# Reshaping a two-helix binder for a Bacteroidota transcriptional regulator

A glycine sits in the middle of this binding site, leaving an opening among the leucines and isoleucines around it. It belongs to our target, a transcriptional regulator from Bacteroidota (possibly a single domain), and a 64-residue minibinder lays a tryptophan over it.

Target: MEKDTTIAEEVLCKSRILAIKDTSDILCGKWKIFILGTLLVTGKMRFMELLHTIDGIGKKMLSKELHDLELNGLIHRTEIKTKPITVEYQLSKQGKTLSKLIEEMITWGSQYRKDLLNLHEKKMNTEI

Starting binder: SSSSSSSVEAKLRLLRRWLALAFALMLAREAARGDGPPSEEEIEREARRAFDRVRRVVERRAAQ

Backbone model:
Amino acid sequence: MEKDTTIAEEVLCKSRILAIKDTSDILCGKWKIFILGTLLVTGKMRFMELLHTIDGIGKKMLSKELHDLELNGLIHRTEIKTKPITVEYQLSKQGKTLSKLIEEMITWGSQYRKDLLNLHEKKMNTEI
Amino acid sequence: SSSSSSSVEAKLRLLRRWLALAFALMLAREAARGDGPPSEEEIEREARRAFDRVRRVVERRAAQ
């Protein structure tokens, strides 16, 4: 019983570590949040539209990032049978859920920074 | 549907928040690697340029 509980705790710990790592890989990718934010506000975009909209990204890097985002289920890649074939990208439903995470980070960070600045202001007033 | 001006402003506000996160994380990665970070002025300029490029697409599509 105690052995089984310990094994379950170890599995849950590894699961949390991997979940946080996967999230960090999305957030800390140089271009991923930039691409996702662009698609969130523009909707569907073609590869060359994204390339021209996102300043400084190269074709090879954009292709790699879009592939990674598709594999992670954060965007949809749709082929439209035009001549030549048109490929469009857009956020998936899952990709849109990142908005809540971003809002929570901003909310917490803003309050933390406000509290930190108030602490420093209080110390300055006390030293006067 | 809401007016196009109100919808554009909501999208741009959302875009500012996402871009702020993107650039903040970029800074954190560079600091963690020991590469001296770019100046705050350079980062703000890059963020402004990135925002303006996406804003123009949003505004253009809203006008169609």
């Amino acid at each position: 019983m105690e052995k089984d509980t310990t094994i379950a705790e170890e599995v849950l710990c590894k699961s949390r570590i991997l979940a946080i790592k996967d999230t960090s890989d999305i957030l800390c990718g140089k271009w991923k949040i930039f691409i996702l934010g662009t698609l969130l506000v523009t909707g569907k975009m073609r590869f060359m539209e994204l390339l021209h909209t996102i300043d400084g990204i190269g074709k090879k890097m954009l292709s790699k990032e879009l592939h990674d985002l598709e594999l992670n289920g954060l965007i949809h890649r749709t082929e439209i049978k035009t001549k030549p074939i048109t490929v469009e990208y857009q956020l998936s439903k899952q990709g849109k859920t990142l908005s809540k995470l971003i809002e929570e980070m901003i909310t917490w960070g803003s309050q933390y920074r406000k509290d930190l600045l108030n602490l420093h202001e209080k110390k300055m007033n006390t030293e006067i | 549907s809401s007016s196009s001006s109100s919808s554009v402003e909501a999208k741009l506000r959302l875009l500012r928040r996402w871009l702020a996160l993107a650039f903040a994380l970029m800074l954190a990665r560079e600091a963690a690697r020991g590469d001296g970070p770019p100046s705050e002025e350079e980062i703000e300029r890059e963020a402004r340029r990135a925002f303006d490029r996406v804003r123009r697409v949003v505004e253009r599509r809203a006008a169609q």

Every structure and binding effect here is a computer prediction, with nothing measured. Each step mutates the best design so far, the incumbent.

## Leucine 14 to asparagine, arginine 61 to leucine

Leu14, on the binder's first helix, rests against the target's Leu40. Arg61, on the second, hydrogen-bonds to the target backbone at Thr42 and Lys44 and forms a salt bridge with Glu49.

The calculation strongly disfavors the pair and finds no reliable binding mode. Making a greasy contact polar and a polar contact greasy could each be responsible.

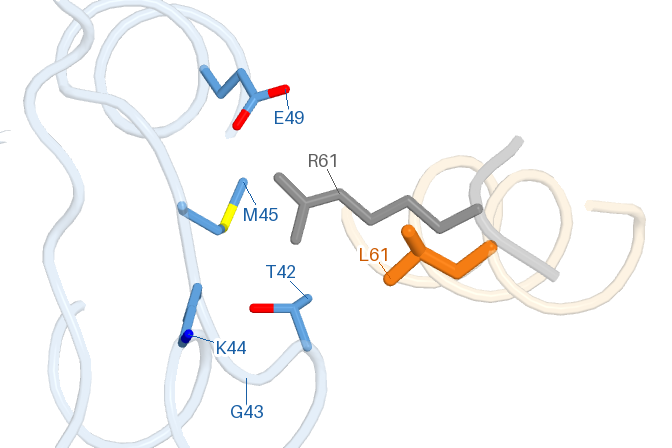
Arginine 61 to leucine, with the old side chain gray, the new one orange, and target residues including Thr42, Lys44 and Glu49 blue. In every panel, a dashed line is a polar contact in that particular model; the description keeps to bonds found in a majority of the models.

## Leucine 21 to aspartate, arginine 53 to aspartate

Leu21 touches the target's Ile102 and Met105. Arg53 hydrogen-bonds to the target backbone at His52 and Thr53 and lies against Asp55.

These aspartates are heavily disfavored, leaving the binder's placement uncertain. One would put charge on a hydrophobic patch, and the other might repel Asp55.

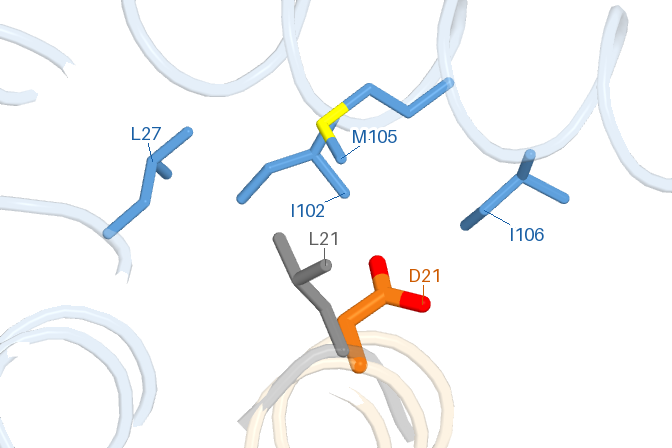
Leucine 21 to aspartate, beside the target's Ile102 and Met105.

## Valine 57 to leucine

Val57, on the second helix, meets the target's Thr42.

Although leucine adds just one carbon, it is strongly disfavored, and no dependable complex emerges. The space beside Thr42 may be too tight for a longer side chain.

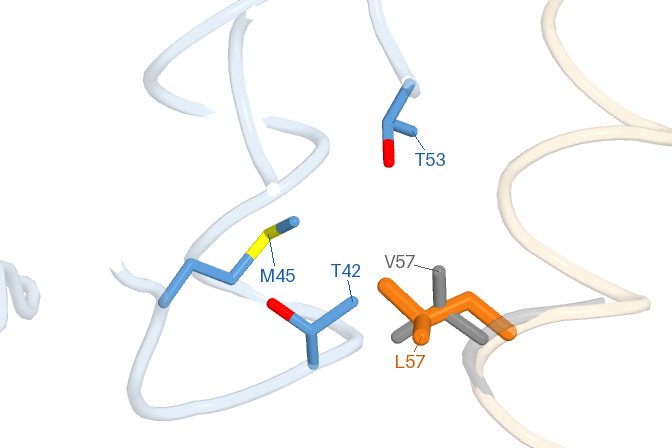
Valine 57 to leucine, near the target's Thr42, Met45 and Thr53.

## Arginine 17 to histidine, tryptophan 18 to lysine

Arg17 forms a salt bridge with the target's Glu103 and touches Ile106. Trp18 covers the target's central glycine, Gly37, along with Leu36, Leu40, Leu98, Ser99 and Ile102.

The calculation disfavors this variant by a wide margin and cannot place it reliably. Losing the broad ring from a largely hydrophobic pocket is a plausible cause, though histidine may contribute.

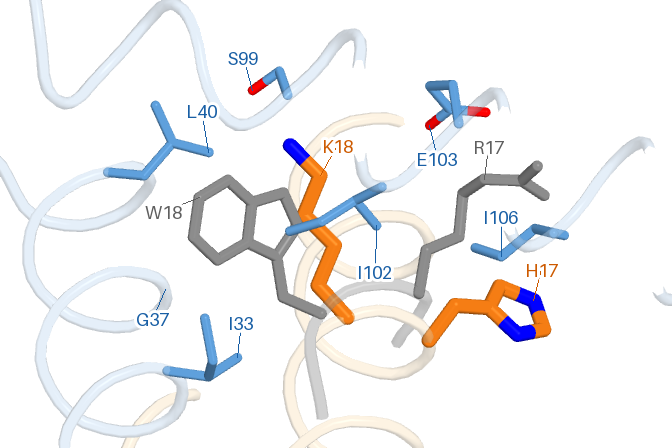
Arginine 17 to histidine and tryptophan 18 to lysine, with the target's Gly37, Ile102 and Glu103.

## Methionine 26 to glutamine

Met26, late in the first helix, leans on the target's Lys30.

The calculation is essentially indifferent, so methionine stays. Glutamine only grazes Lys30, suggesting that methionine's packing adds little.

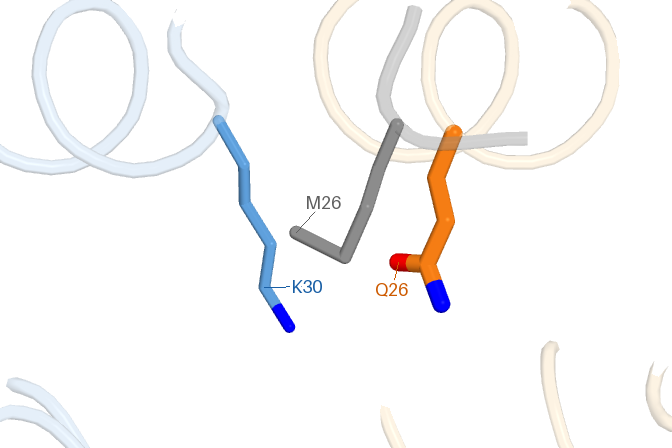
Methionine 26 to glutamine, next to the target's Lys30.

## Lysine 11 to phenylalanine, arginine 53 to glutamine

Lys11 lies along the target's Val41, while Arg53 reaches the target's His52, Thr53 and Asp55.

Together the mutations are sharply disfavored, with no trustworthy arrangement of the chains. Removing positive charge near Asp55 could explain this, as could crowding Val41 with a ring.

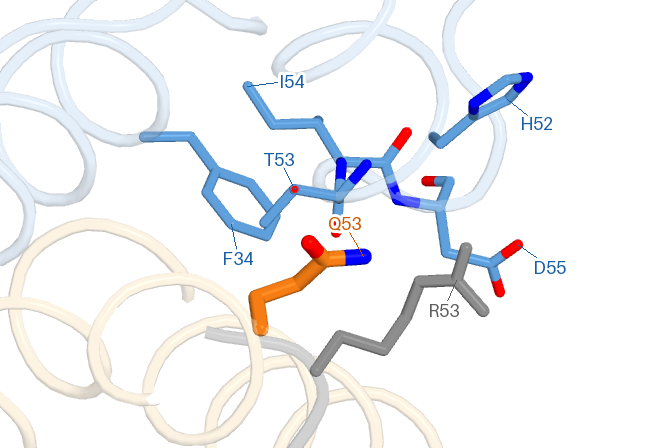
Arginine 53 to glutamine, by the target's His52, Thr53 and Asp55.

## Arginine 17 to asparagine

Arg17, the partner of the target's Glu103 and Ile106, now changes alone.

Asparagine is favored by the calculation, and this variant becomes the incumbent. It keeps the Ile106 contact but gives up the salt bridge. The contacts offer no clear explanation, though a shorter side chain may cost less to hold in place.

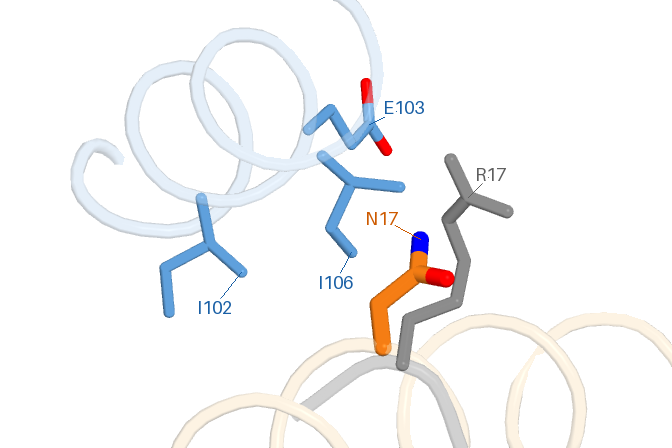
Arginine 17 to asparagine, facing the target's Ile102, Glu103 and Ile106.

## Alanine 20 to threonine, arginine 48 to glutamate

Neither Ala20, on the first helix, nor Arg48, on the second, touches the target consistently.

The calculation disfavors the combination. The new residues make no lasting contact either, but the binder's Leu21 loses a contact with the target's Ile33 seen in the incumbent. The effect may be indirect, through altered charge or threonine's poorer fit in a helix.

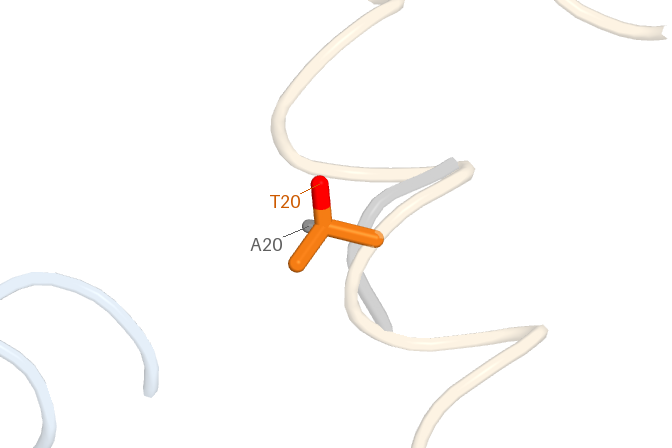
Alanine 20 to threonine, with no target residue close enough to draw.

## Phenylalanine 23 to tryptophan, arginine 61 to tryptophan

Phe23 sits against the target's Phe34, and Arg61 engages the target's Thr42, Lys44 and Glu49.

This pair is strongly disfavored and yields no convincing complex. The larger rings may not fit, and tryptophan cannot replace arginine's salt bridge.

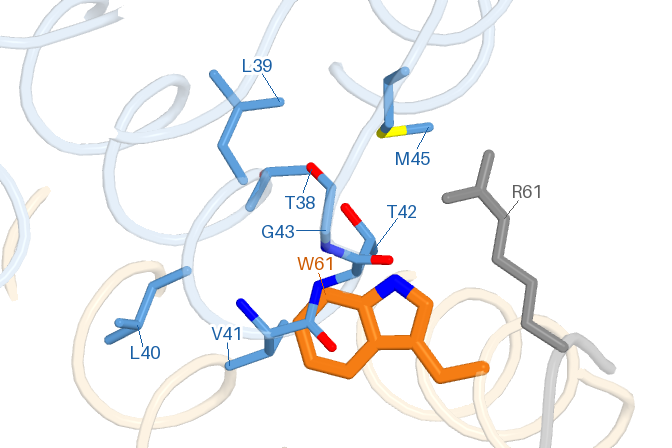
Arginine 61 to tryptophan, near the target's Val41, Thr42 and Met45.

## Leucine 25 to methionine, valine 54 to glutamine

Leu25 contacts the target's Leu27, and Val54 nestles against the target's Thr38 and Thr53.

The calculation heavily disfavors the result, whose position on the target is unresolved. Glutamine may be too long for valine's niche, but its effect cannot be separated from methionine's.

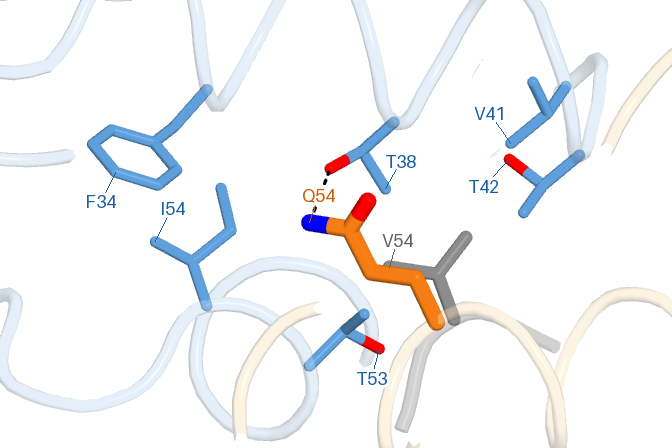
Valine 54 to glutamine, beside the target's Thr38 and Thr53.

## Leucine 21 to valine, arginine 53 to lysine

In the incumbent, Leu21 touches the target's Ile33, Ile102 and Met105. Arg53 still bonds to the target backbone at His52 and Thr53, alongside Asp55.

The pair is favored, and both mutations carry forward. Val21 trades Ile33 for Ile106 on the same hydrophobic patch. Lys53 keeps the His52 hydrogen bond, rests on Thr53 and gains a salt bridge with Asp55.

Elsewhere, the binder's Asn17 gains a hydrogen bond to Glu103, its Arg49 settles against Asp55, and its Phe23 leaves Phe34. Better charge pairing or a closer fit could account for the gain, so neither mutation takes sole credit.

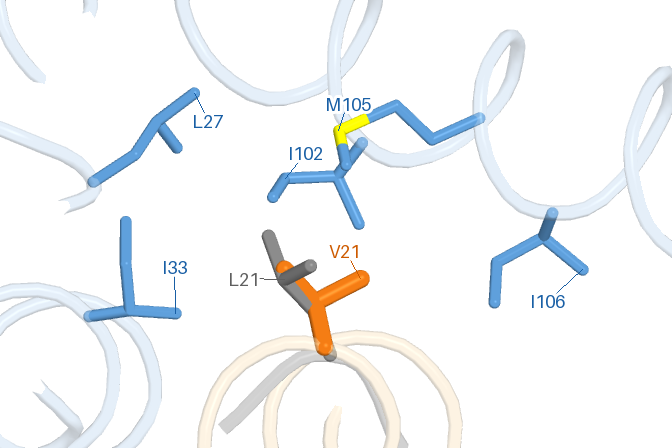
Leucine 21 to valine, among the target's Ile33, Ile102, Met105 and Ile106.

## Valine 58 to isoleucine

Val58, on the second helix, rests on the target's Val41.

Isoleucine is neither favored nor disfavored, and valine remains. The same contact persists, so there seems to be room for an extra carbon but little reward.

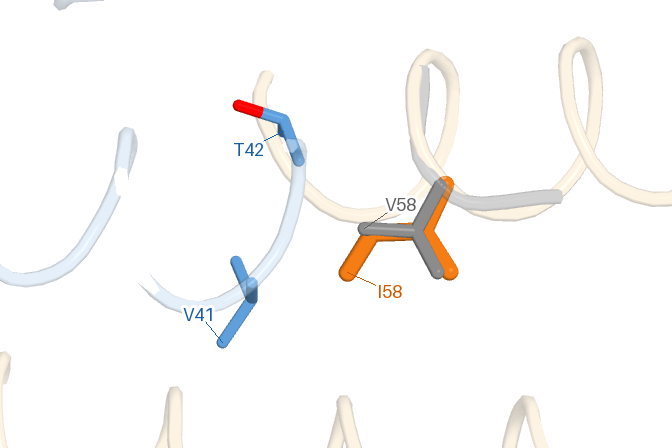
Valine 58 to isoleucine, by the target's Val41 and Thr42.

## Tryptophan 18 to valine, valine 54 to tyrosine

Trp18 fills the pocket around the target's Gly37, while Val54 meets the target's Thr38 and Thr53.

The calculation strongly disfavors this exchange of bulk. Val18 reaches only Gly37 and Ile102. Tyr54 keeps valine's contacts and hydrogen-bonds to Thr38, but the binder's Met26, Arg49 and Ala50 lose packing, even as its Leu14 and Leu25 gain some. An underfilled pocket probably hurts, and tyrosine may also shift the binder.

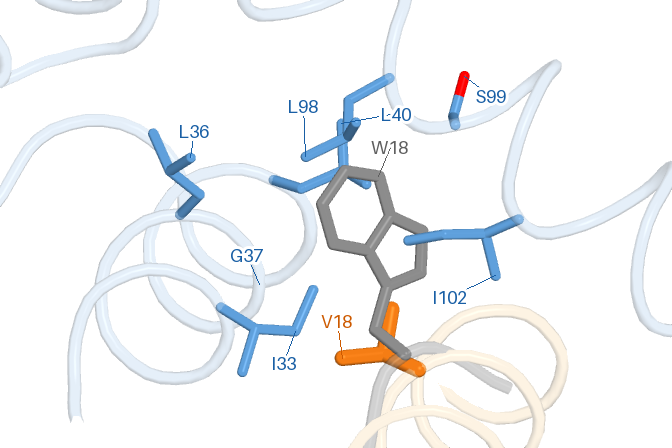
Tryptophan 18 to valine, with the target's Gly37, Leu40, Leu98 and Ile102.

## Alanine 22 to isoleucine, lysine 53 to glutamate

Ala22 lies against the target's Ile33 and Phe34. Lys53 bonds to the target's His52 backbone and pairs with Asp55.

These mutations are disfavored by a large margin. Ile22 keeps alanine's partners, whereas Glu53 retains only packing against the target's Thr53. Repulsion from Asp55 is a likely factor, possibly alongside crowding at position 22.

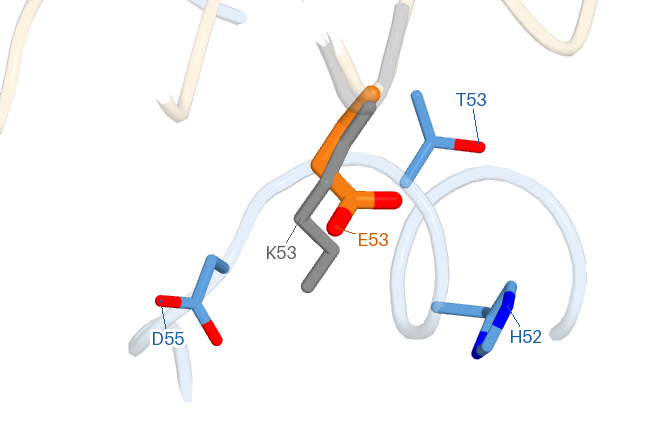
Lysine 53 to glutamate, facing the target's His52, Thr53 and Asp55.

## Asparagine 17 to phenylalanine

Asn17 hydrogen-bonds to the target's Glu103 and touches Ile106.

The calculation disfavors phenylalanine. The ring keeps the Ile106 contact but cannot make the hydrogen bond. Since asparagine also outperforms arginine, this position appears to suit short polar side chains.

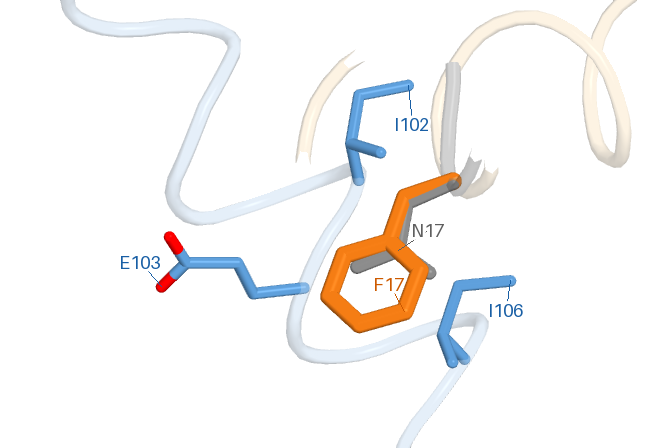
Asparagine 17 to phenylalanine, near the target's Glu103 and Ile106.

## Asparagine 17 to aspartate, methionine 26 to glutamine

Asn17 again starts against the target's Glu103 and Ile106, and Met26 against the target's Lys30.

Favored by the calculation, the pair enters the incumbent. Gln26 lies along Lys30 and hydrogen-bonds to its backbone, while Asp17 keeps Ile106 but loses the Glu103 bond. The new backbone bond may help, yet glutamine alone makes little difference in the starting design, so the source of the gain is uncertain.

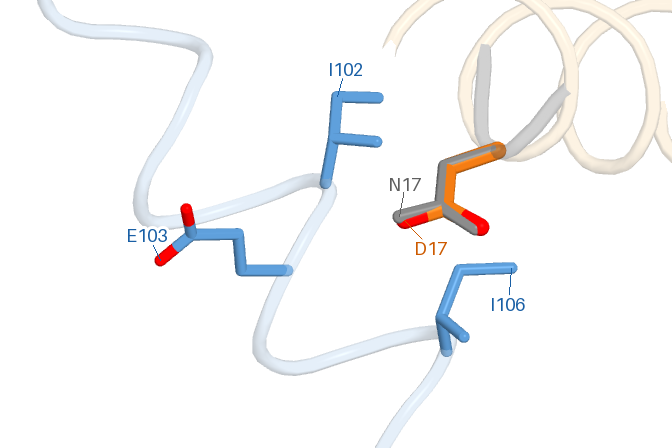
Asparagine 17 to aspartate, near the target's Glu103 and Ile106.

## The design with Asp17, Val21, Gln26 and Lys53

The best design overall carries arginine 17 to aspartate (by way of asparagine), leucine 21 to valine, methionine 26 to glutamine and arginine 53 to lysine. The calculation strongly favors it over the start and models its interface with confidence.

Final binder: SSSSSSSVEAKLRLLRDWLAVAFALQLAREAARGDGPPSEEEIEREARRAFDKVRRVVERRAAQ

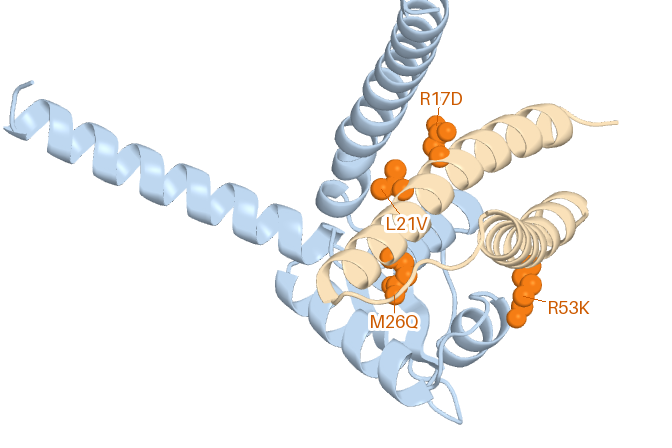
The final complex, with the target pale blue, the binder pale orange and the mutated side chains as orange spheres.

## What this target wants

On the binder's first helix, the predictions favor a hydrophobic core: tryptophan at 18 over the target's Gly37, a compact aliphatic residue at 21 against Ile102, Met105 and Ile106, and alanine at 22 beside Ile33 and Phe34. The flanks can be polar, with asparagine or aspartate at 17 and glutamine at 26.

On the second helix, they favor keeping valines at 54 and 57 against the target's threonines, while 58 accepts valine or isoleucine. The preferred designs hold positive charges at 49 and 53 for the target's Asp55, and arginine at 61 for its Glu49 and nearby backbone.

Single mutations argue against leucine at 57 and phenylalanine at 17. With less certainty, because the evidence comes from paired mutations, the predictions also discourage shrinking Trp18, placing charge at 18 or 21, enlarging Val54, and removing the positive charge at 53 or 61.